# Designing a minibinder against an AMP-dependent synthetase/ligase domain

The target was an AMP-dependent synthetase/ligase domain-containing protein from Pentapetalae.

Target sequence: MAKFDFEMMLKAIEKYRVTHLWVVPPIILALVKHSSVNKFDLSYLKQIGSGAAPLGKEIMSECSKKLPHVLIMQVVVYTKEEDD

Starting binder sequence: QLLPRTPPSARRFRRAMRRAADAVLADESPEMAAAVRAAVDVFAAIVMGDPEEEGPGASALVLPDEVNRLLREIMRRVNRDTDIRVRERPYRPQ

Folding the sequences together gives this model.
């Protein structure tokens, strides 16, 4: 199994001017926790979508504070009856 | 009206996404279709939190804009054609 490389993700976001990022909750934690985020230009990033997760609203709020230009979105998948 | 928020199984969600991908990608190059189909599988694993998923890159999905645009179109088609809803909601805790 290849090890996930958080700094490599950040490099790719900067290099390819990525606007939308889809992540699992541990990546949100990493964005909040690691100062290495400051080494990369993430100004093109507009949105981060995270799957439904046990991570609380507090961690997501901290992520929004650290990346105030980025919309933090929860991706929700559910089954709907007839109305939609 | 308020509706129950019952998630589908991961298998059912993956199948719905893959079926929508077949329709959306019909006119795309084989290379683009392959990239988008791979992104669909990773996206479904990320969103559903499937512990059975075994991809080395399943922690994050970093997409070129065109691949992301097609992924979003696939999501919209699932929303239109099935009872499954894939929604993005601002995470504004209150």
């Amino acid at each position: 199994m290849a090890k996930f490389d958080f700094e490599m993700m950040l490099k790719a976001i900067e290099k390819y001017r990525v606007t939308h990022l889809w992540v699992v909750p541990p990546i949100i934690l990493a964005l909040v926790k690691h100062s290495s985020v400051n080494k990369f230009d993430l100004s093109y990033l507009k949105q981060i979508g995270s799957g439904a997760a046990p991570l609380g609203k507090e961690i997501m709020s901290e992520c929004s504070k650290k990346l105030p230009h980025v919309l933090i979105m929860q991706v929700v998948v559910y089954t709907k009856e007839e109305d939609d | 009206q308020l509706l129950p928020r019952t998630p589908p199984s991961a298998r059912r969600f993956r199948r719905a996404m893959r079926r929508a991908a077949d329709a959306v990608l019909a006119d795309e190059s084989p290379e683009m279709a392959a990239a988008v189909r791979a992104a669909v599988d990773v996206f479904a694993a990320i969103v559903m939190g499937d512990p059975e998923e075994e991809g080395p890159g399943a922690s994050a999905l970093v997409l070129p804009d065109e691949v992301n645009r097609l992924l979003r179109e696939i999501m919209r088609r699932v929303n239109r054609d099935t009872d499954i809803r894939v929604r993005e909601r601002p995470y504004r805790p209150q």

All structures and binding effects described here were computed, not measured.

## Trial 1

The swap L71->R, in the binder's third helix, lowered predicted affinity. Arginine still lay against target W22, as leucine had, but binder L61 lost its contact with that ring and binder N68 lost its hydrogen bond to it. A long, charged side chain probably disturbed the cluster around the tryptophan.

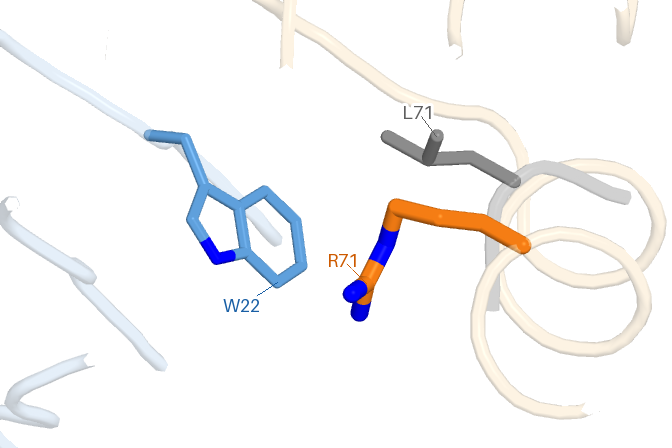
L71->R beside target W22, with the old side chain in gray, the new one in orange and target residues in blue. These views use one predicted model apiece and draw its polar contacts as dashes; only those that persist from model to model count as bonds in the text.

## Trial 2

T6->K, in the binder's N-terminal loop, left predicted affinity essentially unchanged and was not kept. Both residues hydrogen-bonded to target T79 through their backbone, which may explain why the side chain mattered little.

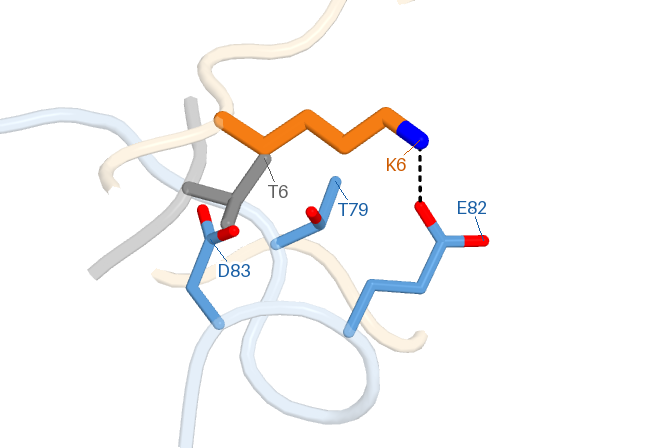
T6->K with target T79, E82 and D83.

## Trial 3

With L61->K in its first strand, the binder underperformed in silico. The backbone hydrogen bond to target W22 survived, but lysine gave up leucine's side-chain contact with the ring. Binder L63 now touched W22, apparently without making up for the loss.

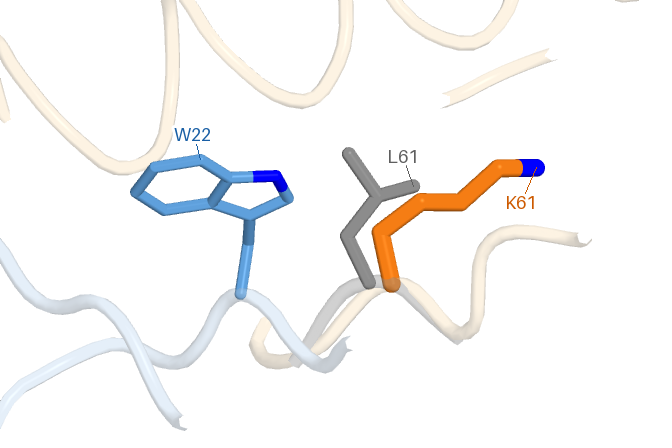
L61->K beside target W22.

## Trial 4

I46->E, in the second helix, was inferior by the score. Isoleucine had covered target W22, V23 and V24, whereas glutamate reached only V24. Binder S59 also lost contact with target F4 and I27. A carboxylate is costly to remove from water and was probably a poor match for this nonpolar patch.

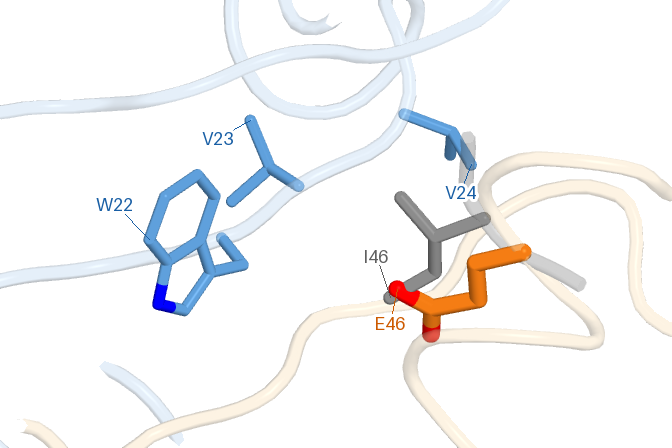
I46->E with target W22, V23 and V24.

## Trial 5

The loop swap P8->D made no appreciable difference in silico and was dropped. Proline had rested on target V77 and Y78, while aspartate found no lasting partner. The binder's N-terminal segment shifted, with Q1 replacing T6 opposite target T79 and L3 meeting target V77. This alternative arrangement may have offset the loss.

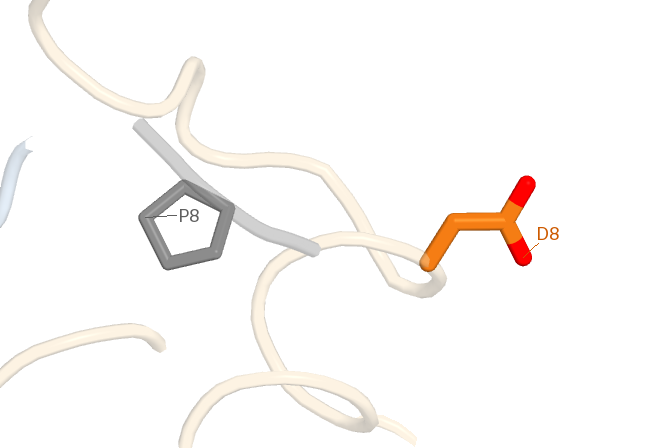
P8->D, with the old binder laid onto the new pose and no target residue close enough to draw.

## Trial 6

Predicted affinity fell when I46->R and M48->R were made together in the second helix. R46 retained only target V24 of isoleucine's three partners, and R48 lost methionine's contact with target V77. The two effects could not be separated, but glutamate had shed the same contacts at position 46, suggesting that neither charge suited it.

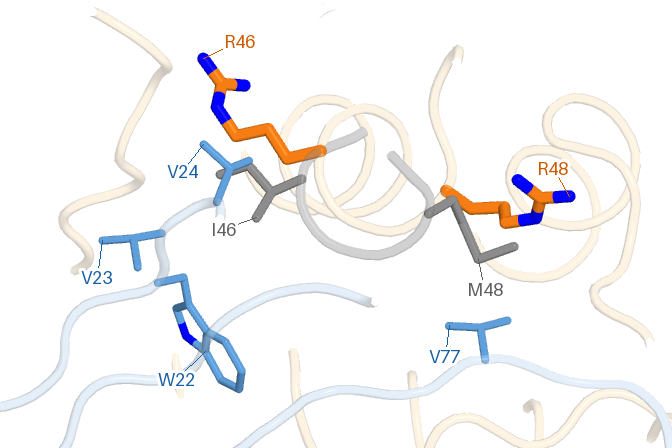
I46->R and M48->R with target W22, V23, V24 and V77.

## Trial 7

R5->H scored about level with the best design so far and was not retained. Arginine had only grazed target Y78, while histidine settled against target A52. The N-terminal loop shifted much as in trial 5, again suggesting that it had more than one comparable way to lie on the target.

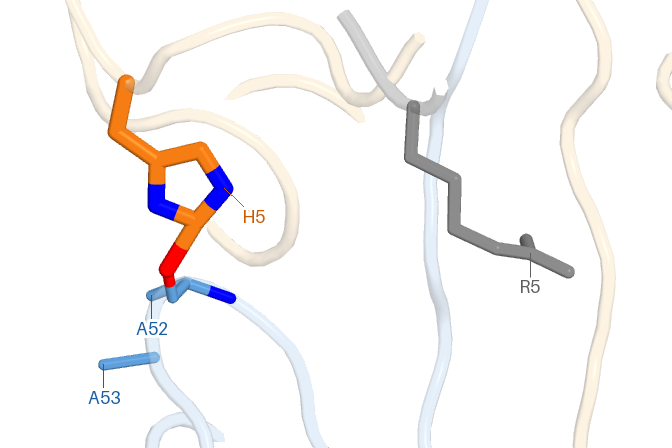
R5->H with target A52 and A53, the old binder laid onto the new pose.

## Trial 8

Predicted affinity held steady after M32->R, in the second helix, and the swap was set aside. Neither residue made persistent contact with the target, so the new charge probably had little to gain or disrupt.

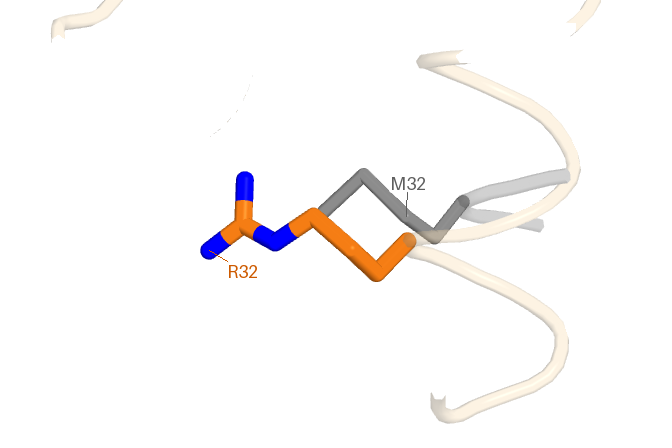
M32->R, with no target residue near enough to be shown.

## Trial 9

The pair L3->D and L61->I was neutral by the score and was not kept. Loop residue L3 had merely brushed target E81, and aspartate had no stable contact. I61 preserved both the backbone hydrogen bond and the side-chain contact with target W22. Set beside the lysine of trial 3, this suggested that position 61 needed a nonpolar side chain but allowed some variation in shape.

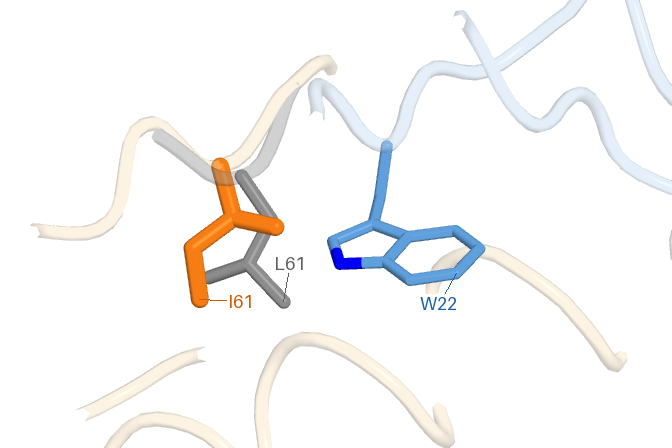
L61->I beside target W22.

## Trial 10

With R89->Y in its second strand, the binder outperformed the best design so far in silico, and the swap was carried forward. Tyrosine kept the backbone hydrogen bond to target Q74 and added side-chain contact with target V76. Covering that valine with nonpolar surface likely supplied the gain, even though binder Y91 lost its contacts with target K57.

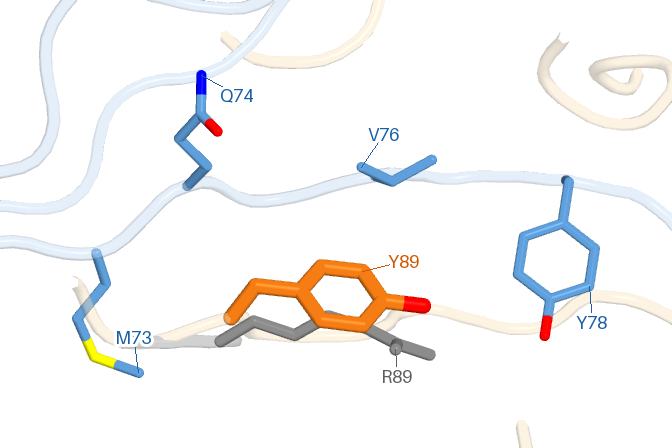
R89->Y with target M73, Q74, V76 and Y78.

## Trial 11

E88->L, in the same strand, neither raised nor lowered predicted affinity noticeably, so glutamate stayed. Leucine added target W22 and V75 to the existing contact with target M73. The contacts did not explain why this seemingly good hydrophobic match brought no benefit.

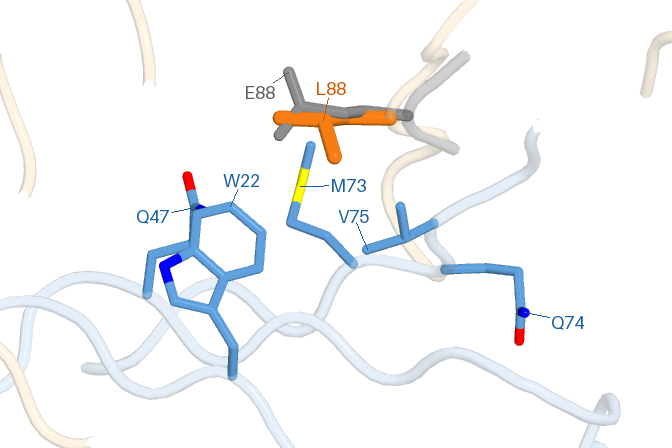
E88->L with target W22, Q47, M73, Q74 and V75.

## Trial 12

Together, S59->G and V62->L gave higher predicted affinity, and both were carried forward. In the loop, glycine kept the backbone hydrogen bond to target V24 but lost serine's contacts with target F4 and I27. In the first strand, V62 had touched only target V18, whereas leucine also reached target M9, A12, I13 and L21. Fuller occupation of this hydrophobic pocket was a plausible cause, although neither swap was tested alone.

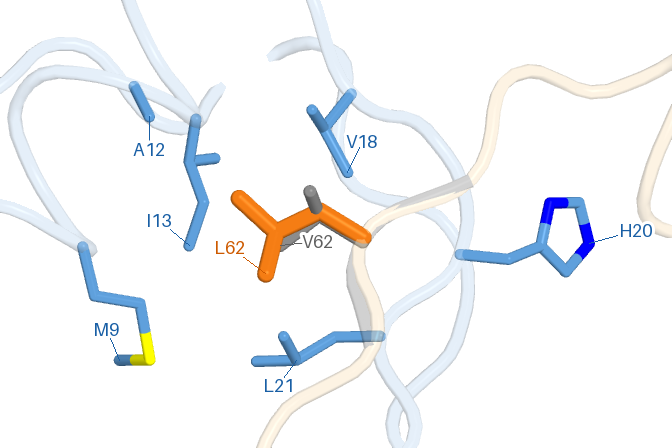
V62->L among target M9, A12, I13, V18, H20 and L21.

## Trial 13

V47->A and P64->L, made together, left the score much as it was and were discarded. In the second helix, alanine kept the backbone hydrogen bond to target A52 but no longer reached target V75 and V77. In the loop, proline had skimmed target T19, and leucine made only glancing contact with target Y16 through T19. Either both effects were small or they cancelled.

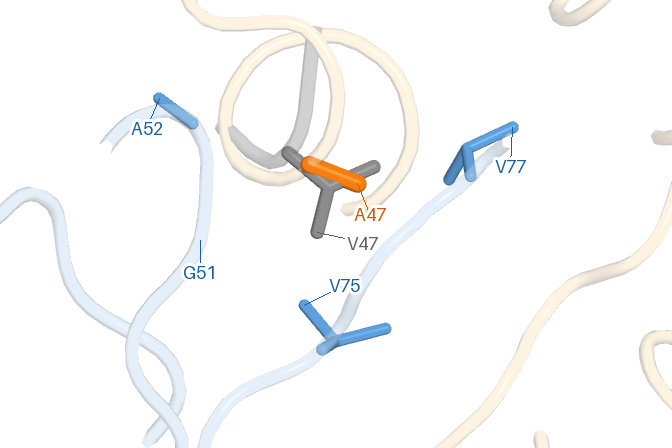
V47->A with target G51, A52, V75 and V77.

## Trial 14

The loop swap G49->I performed on a par with the best design so far in silico and was not adopted. Isoleucine turned a marginal contact with target A52 into a firmer one, but an alanine probably offered too little surface to matter.

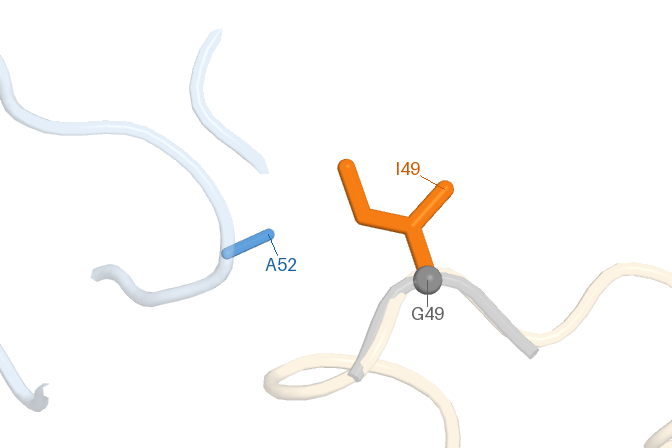
G49->I beside target A52.

## Trial 15

The combination of L63->Y and Y91->R was far inferior by the score. In the first strand, Y63 kept leucine's backbone hydrogen bonds to target T19 and H20 and added side-chain contact with H20, but binder N68 and L71 lost their hold on target W22. In the C-terminal loop, Y91 had lain against target M60, S61, S64 and I72, with a backbone hydrogen bond to I72. Arginine kept none of this. Either swap, or both, could have caused the drop.

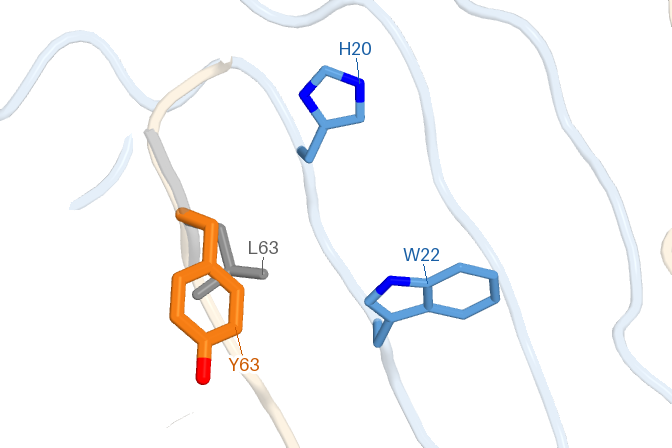
L63->Y with target H20 and W22.

## Trial 16

Y89->I produced no clear change in predicted affinity, and tyrosine remained. Isoleucine preserved the backbone hydrogen bond to target Q74 and the contact with target V76. The advantage over the original arginine therefore seemed to come from nonpolar contact, with no need for an aromatic ring.

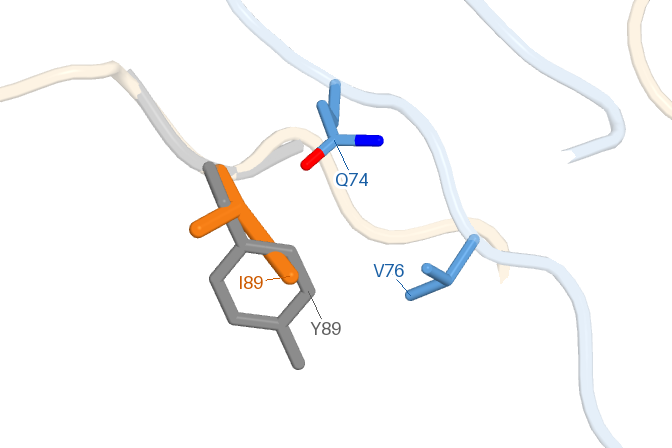
Y89->I with target Q74 and V76.

## Trial 17

The design with Y91->W was comparable by the score and did not replace the best design so far. Tryptophan touched the same target residues, M60, S61, S64 and I72, and kept the backbone hydrogen bond to I72. This surface appeared to accept either aromatic ring, whereas arginine had failed to engage it.

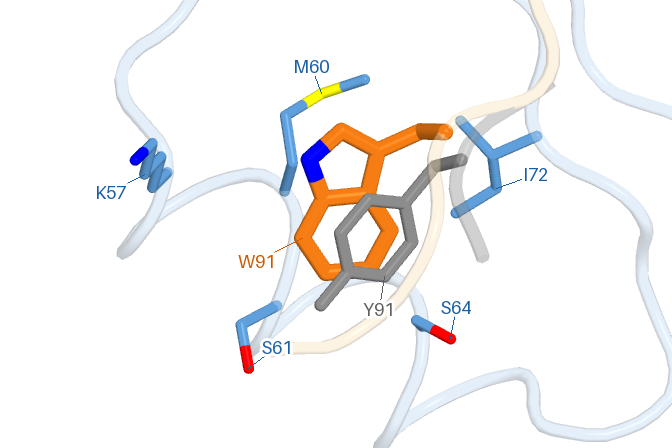
Y91->W with target K57, M60, S61, S64 and I72.

## Trial 18

Predicted affinity was far lower with L63->H. Histidine touched target H20 and W22 and hydrogen-bonded to W22, but leucine's backbone bonds to target T19 were gone. As in the design with tyrosine here, binder N68 and L71 lost their interactions with target W22. A ring at position 63 probably disrupted the fit of the third helix, at a cost that the new contacts could not repay.

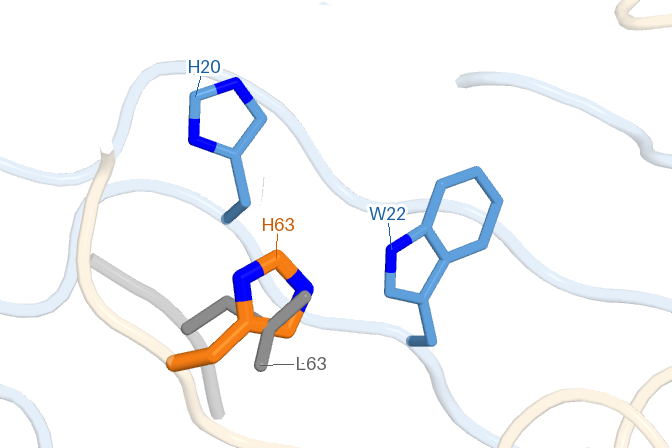
L63->H with target H20 and W22.

## The final design

The best design overall came from trial 12. It carried S59->G, V62->L and R89->Y, and was far superior to the start by the score, with a confidently predicted interface.

Final binder sequence: QLLPRTPPSARRFRRAMRRAADAVLADESPEMAAAVRAAVDVFAAIVMGDPEEEGPGAGALLLPDEVNRLLREIMRRVNRDTDIRVREYPYRPQ

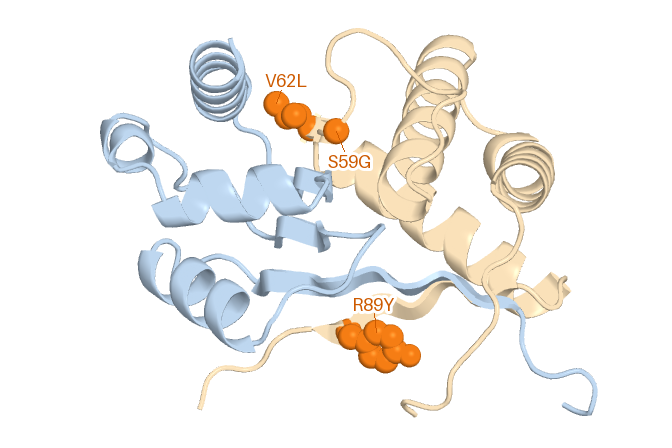
The final complex, with the target in pale blue, the binder in pale orange and side chains that differ from the start as orange spheres.

## What this target wants from a binder

The predictions favored two binder strands paired with the target through backbone hydrogen bonds. Binder residues 61 and 63 bonded to target T19, H20 and W22, while binder residues 85, 87, 89 and 91 followed the target from Y78 back to I72.

Target W22 was the hub, surrounded by binder F43, I46, L61, L71 and M75 and hydrogen-bonded by binder N68. The models favored isoleucine at binder position 46, leucine or isoleucine at 61, and leucine at 63 and 71. Charged swaps at 46, 61 and 71 and rings at 63 appeared only in designs with lower predicted affinity, making them the main changes to avoid.

Farther out, the predictions favored tyrosine or isoleucine at binder position 89 to cover target V76, and an aromatic ring at 91 against target M60 and I72. Leucine at 62, in the pocket formed by target M9, A12, I13, V18 and L21, was favored in combination with glycine at 59. The binder's N-terminal loop and position 32 tolerated the swaps tried, while extra contacts at 49 and 88 brought no computed gain.